Client: What surface of the target does this antibody cover?

Consultant: A patch of loops, strands and short helices on a peptidase S24/S26A/S26B/S26C domain-containing protein from a Rhodospirillales bacterium. It combines exposed backbone, charged side chains and hydrophobic spots. Every structure and binding effect here is computed, not measured.

Client: The target sequence is: MFTVVRTTTNLSLDEHFIKHPAATFFVKAEGEGMEAHGIFKGDTLIIDRSLNPEKNSIVIVVIDGELTVRSFSDIDSEEAAVWGVVRGSVRDLL

The starting Fv is: VH: EVQLVESGPSLVKPSQTLSLTCSVTGDSSKYRSINWIRKFPGNKLEFMGYIDQIGDTFYKPSLKSRISITRDTSKNQYFLQLNSVTAEDTATYYCARPGKDKNANRFSFGYWGQGTSVTVSS VL: DIQMTQTTSSLSASLGDGITISCRASQDIEKQLNWYQQKPDGTVKLLIYYASSLYSGVPSRFSGSGSGTDYSLTISNLEQEDIATYFCQQYYDLPVTFGGGTKLEIK

This is the structural model for those sequences.
Amino acid sequence: MFTVVRTTTNLSLDEHFIKHPAATFFVKAEGEGMEAHGIFKGDTLIIDRSLNPEKNSIVIVVIDGELTVRSFSDIDSEEAAVWGVVRGSVRDLL
Amino acid sequence: EVQLVESGPSLVKPSQTLSLTCSVTGDSSKYRSINWIRKFPGNKLEFMGYIDQIGDTFYKPSLKSRISITRDTSKNQYFLQLNSVTAEDTATYYCARPGKDKNANRFSFGYWGQGTSVTVSS
Amino acid sequence: DIQMTQTTSSLSASLGDGITISCRASQDIEKQLNWYQQKPDGTVKLLIYYASSLYSGVPSRFSGSGSGTDYSLTISNLEQEDIATYFCQQYYDLPVTFGGGTKLEIK
Repeated sequence: MFTVVRTTTNLSLDEHFIKHPAATFFVKAEGEGMEAHGIFKGDTLIIDRSLNPEKNSIVIVVIDGELTVRSFSDIDSEEAAVWGVVRGSVRDLL
Repeated sequence: EVQLVESGPSLVKPSQTLSLTCSVTGDSSKYRSINWIRKFPGNKLEFMGYIDQIGDTFYKPSLKSRISITRDTSKNQYFLQLNSVTAEDTATYYCARPGKDKNANRFSFGYWGQGTSVTVSS
Repeated sequence: DIQMTQTTSSLSASLGDGITISCRASQDIEKQLNWYQQKPDGTVKLLIYYASSLYSGVPSRFSGSGSGTDYSLTISNLEQEDIATYFCQQYYDLPVTFGGGTKLEIK
């Protein structure tokens, strides 16, 4: 018994997710291990590099020169190493 | 301690290329975001662009046709080139890096070089 | 580009006083604002990030406040070492932009 509620408004995904166009980037999730946070291989992640990370943020950090998805609460570095904050994700189910 | 030091010529002739180096010492990583900022006579600051931890660049649109930011990670050095300079490019040039507070944004510059003064004159 | 305005170009104050420096953005920047100190010798230091967060190692007599378009830096119990020029900077959108600076003098 899983029900849905219809929205009655036109939704523009750009208007919803892209608050800072020059600071917004799209990356494809290539790895695994973030499923508990609802992020799966192949997802398109919407990154906002102007945001400050908070306790429950999902972030992109750089590890060995590569962009890596992490929970901000799991970052143990004292340095500001966040590449950008994940604002949202899009998954193609078809 | 992390230190950034700008170096390069103090005098460049119009139409030539300005080339500056930012040397980083005392840093635990060679994969940093480095930003170039200049201060004009009259104390106006202008952000010029960055090279980020993975080598991607952003350039201020008004400079995009003339600017290049590159790096040599083996030497922990970052480079600014500004082509076709005019007297309007006379400024003190700084490199800057994000600070050490993990909650800060990457554009909260916690480490700055001392700056290098460049004059563009015939 | 987002314009950052510091209408006061200089301030004079006495040791031990408090002062407030204002900064206005040309649009809502959602607290995405930093404050910097530049000493006469040219040294630049970050004081405040995200409008009100004190950067590590900065004395607690510095504080920041504001939202929307209007932001302030407050310095209490002024000391001789506070002689400097203070700049605000937004990072809401690229390119990041700076205010014109407010020079603080101790009389």

Numbering runs sequentially along each chain, without an antibody scheme. What happens with heavy I54Y and N103Q?

Consultant: Heavy Ile54 rests against target Val62 and Leu67, while heavy Asn103 hydrogen-bonds with target Asn52 and Pro53 and touches Phe72. Predicted affinity falls sharply. No reliable pose emerges, so crowding by the larger tyrosine is only a guess.

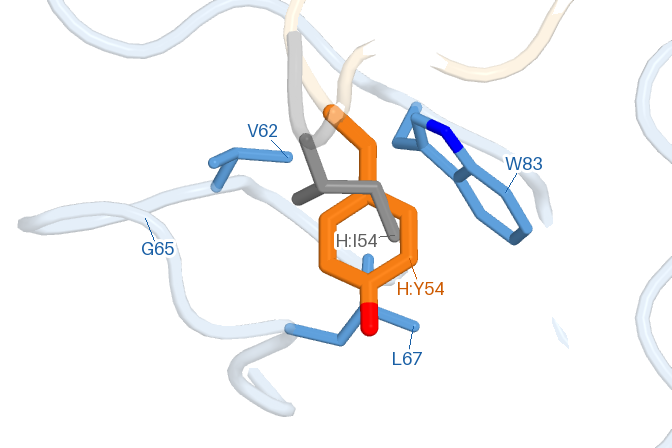
Heavy I54Y, with the old side chain gray, the new one orange, and target Val62, Gly65, Leu67 and Trp83 blue. In every panel, a dashed line is a polar contact in that particular model; the description keeps to bonds found in a majority of the models.

Client: What about heavy A104K with light Y50T?

Consultant: Heavy Ala104 grazes target Asn52 and Pro53, and light Tyr50 lies against that same Asn52. The calculation disfavors this mutant and leaves its placement uncertain. Lysine may need too much room, or threonine may cover less than a ring does.

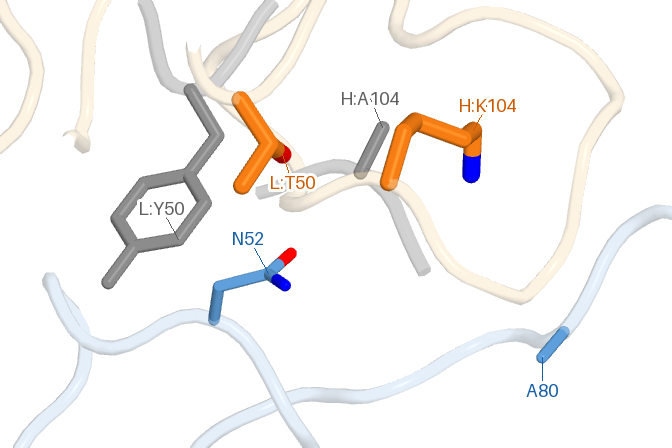
Heavy A104K and light Y50T beside target Asn52 and Ala80.

Client: And heavy K100Q with K102Y?

Consultant: Heavy Lys100 brushes target Glu78 and Glu79; heavy Lys102 lies on target Phe72 and bonds to the Ile75 backbone. The pair is predicted to be strongly deleterious. There is no dependable structure, but removing positive charges near an acidic loop could be costly.

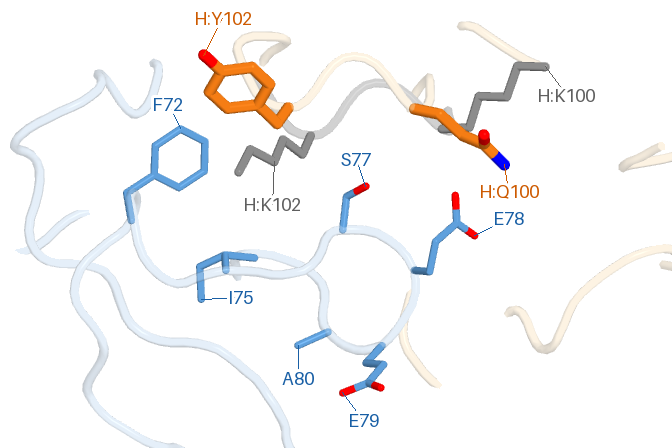
Heavy K102Y and K100Q near target Phe72, Ile75, Glu78 and Glu79.

Client: How does heavy K100E with light Y91F fare?

Consultant: Heavy Lys100 borders the target's glutamates, and light Tyr91 touches target Ser50 and Asn52, hydrogen-bonding to the latter. Predicted affinity decreases greatly, and the pose is unresolved. Glutamate might repel the acidic loop, and phenylalanine lacks tyrosine's bonding hydroxyl.

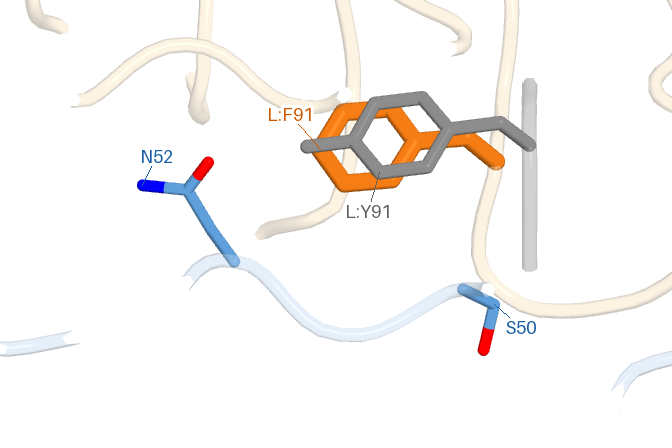
Light Y91F with target Ser50 and Asn52.

Client: Suppose heavy K100E comes with heavy Q53L instead?

Consultant: Heavy Gln53 meets target Val62, while heavy Lys100 again just reaches the acidic loop. This mutant is heavily disfavored by the calculation, with no trustworthy placement. Charge repulsion remains plausible, but leucine's share cannot be separated.

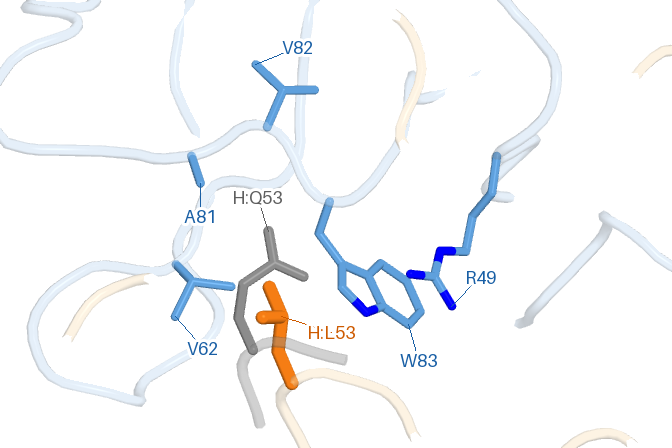
Heavy Q53L among target Arg49, Val62 and Trp83.

Client: What of heavy Q53S and K100H?

Consultant: The same contacts are at stake, with target Val62 and, faintly, Glu78 and Glu79. The replacements are predicted to diminish binding severely. The geometry is unsettled, though serine's shorter reach and histidine's mostly neutral state could both matter.

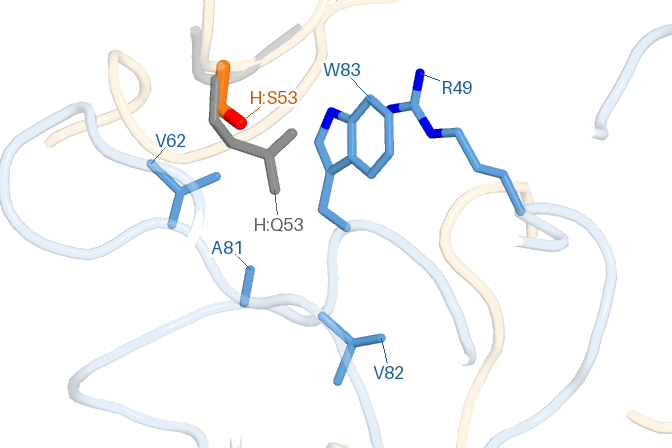
Heavy Q53S among target Arg49, Val62 and Trp83.

Client: What follows from heavy D52I with N105E?

Consultant: Heavy Asp52 forms a salt bridge with target Arg49 and a hydrogen bond with Trp83. Heavy Asn105 bonds to the target backbone at Arg49, Ser50 and Leu51. Predicted affinity falls steeply, and no convincing complex forms. Isoleucine cannot make aspartate's polar bonds, and charged glutamate cannot donate to backbone carbonyls, so either could be responsible.

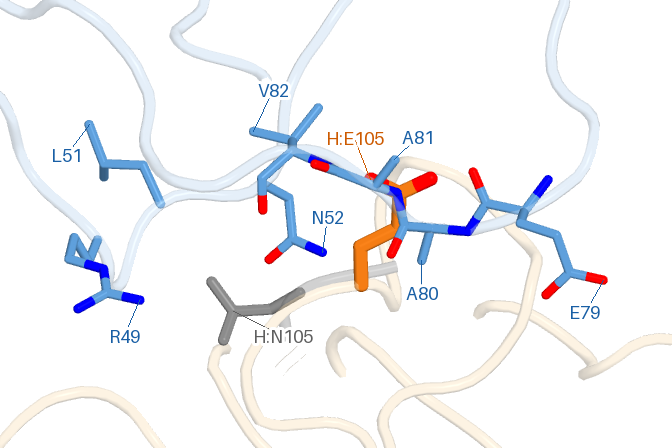
Heavy N105E laid onto the parent's pose, near target Arg49, Leu51 and Asn52.

Client: And heavy R32Y with D101S?

Consultant: Heavy Arg32 and Asp101 only skim target Glu79 and Glu78, respectively. The mutant is predicted to be deleterious. Heavy Tyr32 now meets target Ala81 and heavy Tyr31 reaches target Val62, while heavy Ser101 has no lasting contact. Those gains do not explain the decline.

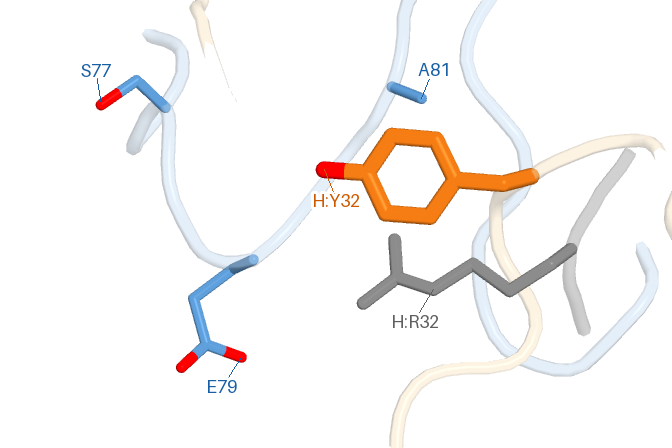
Heavy R32Y beside target Ser77, Glu79 and Ala81.

Client: How about heavy I54Q and K102I?

Consultant: Heavy Ile54 covers target Val62 and Leu67, and heavy Lys102 engages target Phe72 and Ile75. There is a large decrease in predicted affinity, without a credible pose. As with the tyrosines at these positions, the likely cost is losing a fitted aliphatic group, a bonding amine, or both.

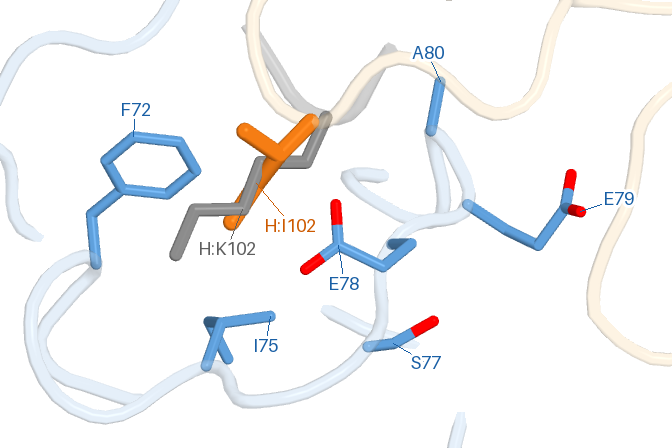
Heavy K102I laid onto the parent's pose, near target Phe72, Ile75 and Ser77.

Client: What do heavy Y31N and light Y49N do?

Consultant: Heavy Tyr31 sits against target Gly65; light Tyr49, a framework residue, grazes target Asn52. Predicted affinity falls. Neither asparagine holds a contact. Heavy Asn103 loses its bonds to target Asn52 and Pro53, and heavy Asn105 trades a bond to target Arg49 for one to Asn52. Light Tyr92 and Leu94 gain contacts, apparently too little to offset the rearrangement.

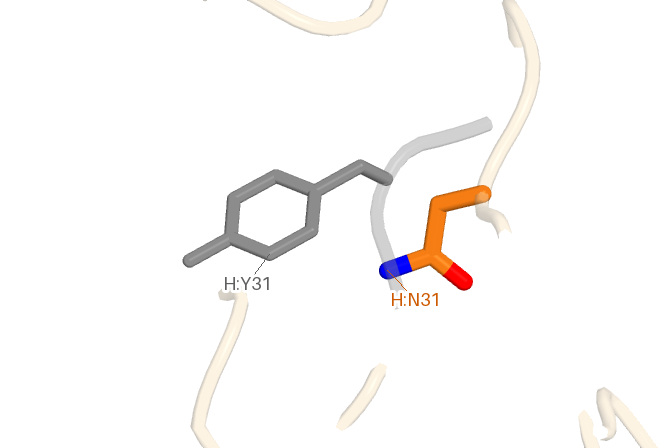
Heavy Y31N, with the old binder laid onto the new pose and no target residue close enough to draw.

Client: And heavy R97K with light Y50H?

Consultant: Heavy Arg97 makes a salt bridge with target Glu79, and light Tyr50 leans on target Asn52. Predicted affinity rises, and this mutant becomes the parent sequence. Light His50 keeps the contact, whereas heavy Lys97 has no stable partner on the target. The smaller polar ring may suit target Asn52, but the contacts do not really explain the gain.

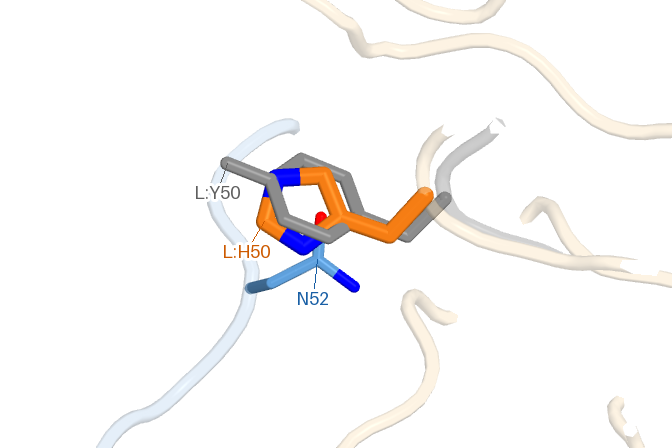
Light Y50H beside target Asn52.

Client: From that parent, what about light Y91W and Y92D?

Consultant: Light Tyr91 touches target Ser50 and bonds to Asn52; light Tyr92 rests on target His20. The calculation strongly disfavors the pair and cannot place it reliably. Tryptophan adds bulk and removes the hydroxyl, while aspartate gives up an aromatic surface; either might hurt.

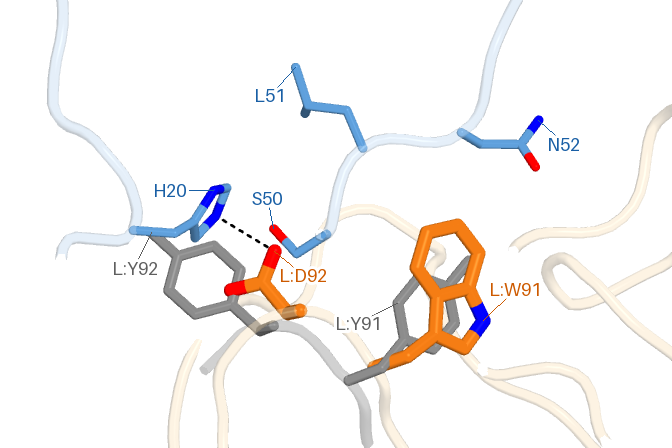
Light Y91W and Y92D with target His20, Ser50, Leu51 and Asn52.

Client: What happens with heavy R106Y and light L94D?

Consultant: Heavy Arg106 presses against target Arg49 despite their like charges, and light Leu94 touches target Ala22. These replacements are predicted to diminish binding. Heavy Tyr106 hydrogen-bonds to target Arg49, but heavy Asp52 and Ile54 lose packing against target Arg49 and Trp83, respectively. Light Asp94 still meets the alanine, probably a poor neighbor for a charge.

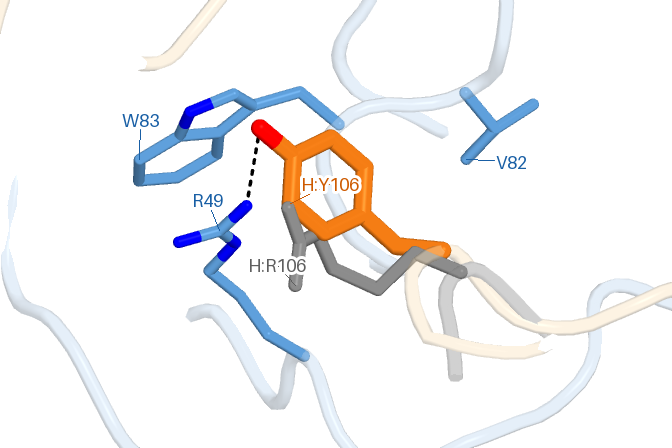
Heavy R106Y near target Arg49, Val82 and Trp83.

Client: And light Q32K with H50Y?

Consultant: Light Gln32 bonds to the backbone of target Ser50, and light His50 contacts target Asn52. Predicted affinity decreases. Light Lys32 bonds to target His20 and Ser50, and the restored tyrosine still meets Asn52, so the contacts offer no clear cause. A preference for histidine would fit, though lysine could also be responsible.

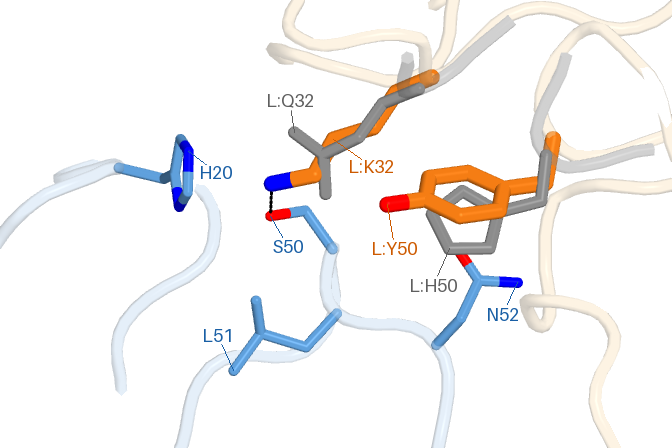
Light Q32K and H50Y with target His20, Ser50 and Asn52.

Client: How do heavy N103Y and R106Q fare?

Consultant: Heavy Asn103 bonds with target Asn52 and Pro53 and touches Phe72; heavy Arg106 adjoins target Arg49. The mutant is predicted to be beneficial and becomes the parent sequence. Heavy Tyr103 gives up the Pro53 bond but adds packing against target Glu54. Heavy Gln106 bonds to the target backbone at Arg49 and Trp83, and light Tyr92 and Asp93 gain contacts. Relief of repulsion and broader packing may both contribute.

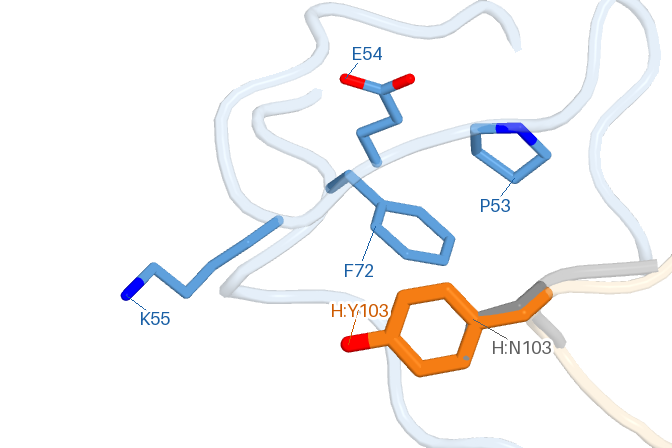
Heavy N103Y among target Pro53, Glu54, Lys55 and Phe72.

Client: What about heavy Q53L with Q106I?

Consultant: Heavy Gln53 touches target Val62, and heavy Gln106 makes those backbone bonds. Predicted affinity falls a long way. Heavy Leu53 contacts target Val62 and Trp83, but heavy Ile54 loses its hold on that valine. Heavy Ile106 touches target Arg49 without hydrogen bonding, which suggests that packing alone is a poor substitute there.

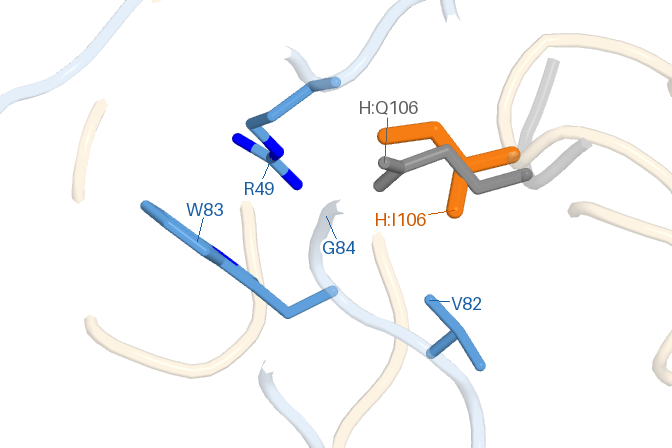
Heavy Q106I near target Arg49, Val82, Trp83 and Gly84.

Client: And heavy D56I with N105H?

Consultant: Heavy Asp56 has no persistent target contact, while heavy Asn105 bonds along the target backbone from Arg49 to Leu51. The pair is predicted to boost binding, so both enter the parent sequence. Heavy Ile56 reaches target Phe25, and heavy His105 preserves the backbone bonds. Heavy Lys102 adds a bond to the backbone of target Phe72, although heavy Tyr103 lets go of target Asn52 and Glu54. The new hydrophobic contact is a plausible reason, but neither replacement appears alone.

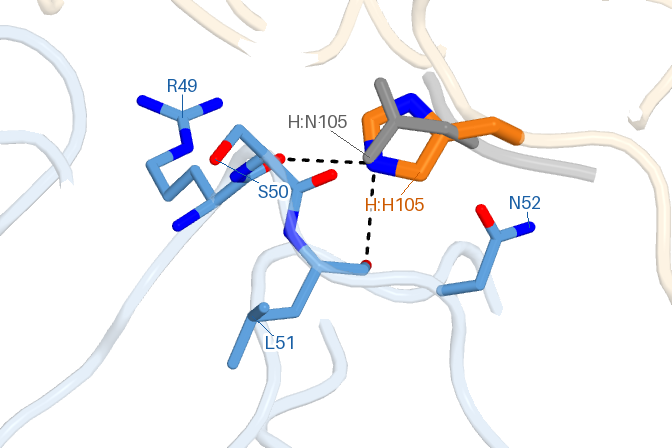
Heavy N105H beside target Arg49, Ser50, Leu51 and Asn52.

Client: What comes of heavy S33Q with I56N?

Consultant: Heavy Ser33 makes no consistent contact, and heavy Ile56 lies against target Phe25. This mutant is predicted to be roughly neutral, so the parent sequence stays. Heavy Gln33 gains a hydrogen bond to target Arg49 as heavy Gln106 loses one, and heavy Asn56 leaves the phenylalanine. The gains and losses may cancel.

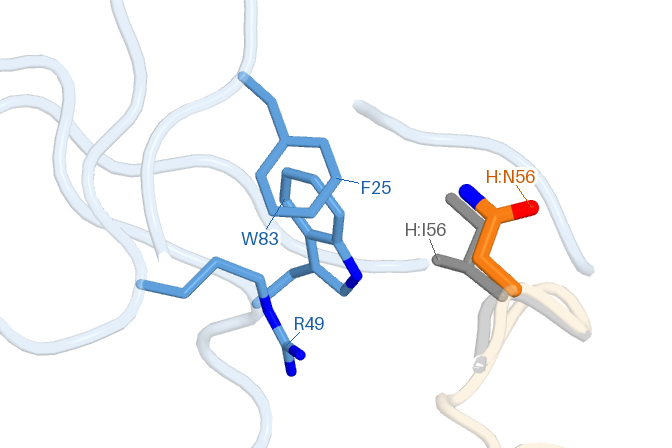
Heavy I56N with target Phe25, Arg49 and Trp83.

Client: Which design comes out best overall?

Consultant: The one carrying heavy D56I, R97K, N103Y, N105H and R106Q with light Y50H. Its predicted affinity is far above the start's, and its interface is modelled with confidence.

Its sequence is: VH: EVQLVESGPSLVKPSQTLSLTCSVTGDSSKYRSINWIRKFPGNKLEFMGYIDQIGITFYKPSLKSRISITRDTSKNQYFLQLNSVTAEDTATYYCAKPGKDKYAHQFSFGYWGQGTSVTVSS VL: DIQMTQTTSSLSASLGDGITISCRASQDIEKQLNWYQQKPDGTVKLLIYHASSLYSGVPSRFSGSGSGTDYSLTISNLEQEDIATYFCQQYYDLPVTFGGGTKLEIK

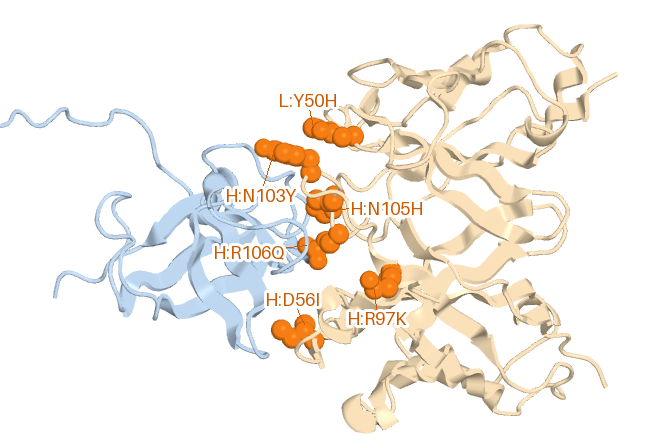
The whole final complex, with the target pale blue, the binder pale orange and side chains that differ from the start as orange spheres.

Client: So what does this target want from a binder?

Consultant: The predictions favor polar partners around the target loop from Arg49 to Asn52. Heavy Asp52 supplies the countercharge to target Arg49, heavy Tyr50 and Gln106 hydrogen-bond to it, and heavy His105 and light Gln32 engage the loop's backbone. Target Asn52 is best served by polar rings, light His50 and Tyr91.

Around that center, they favor fitted packing: heavy Gln53 and aliphatic Ile54 at target Val62 and Leu67, aromatic heavy Tyr103 at target Phe72, and light Tyr92 and Leu94 at target His20, Ala22 and Ala23. Heavy Ile56 covers target Phe25, though it seems replaceable when heavy Gln33 is present. Lysines are favored at heavy 100 and 102, near the target's acidic loop.

The calculation disfavors mutants that remove those lysines, disturb heavy 52 to 54 or light 91, put acids at heavy 105 or light 92 and 94, or make heavy 106 purely hydrophobic. Because the replacements all come in pairs, each preference for a single position remains an inference.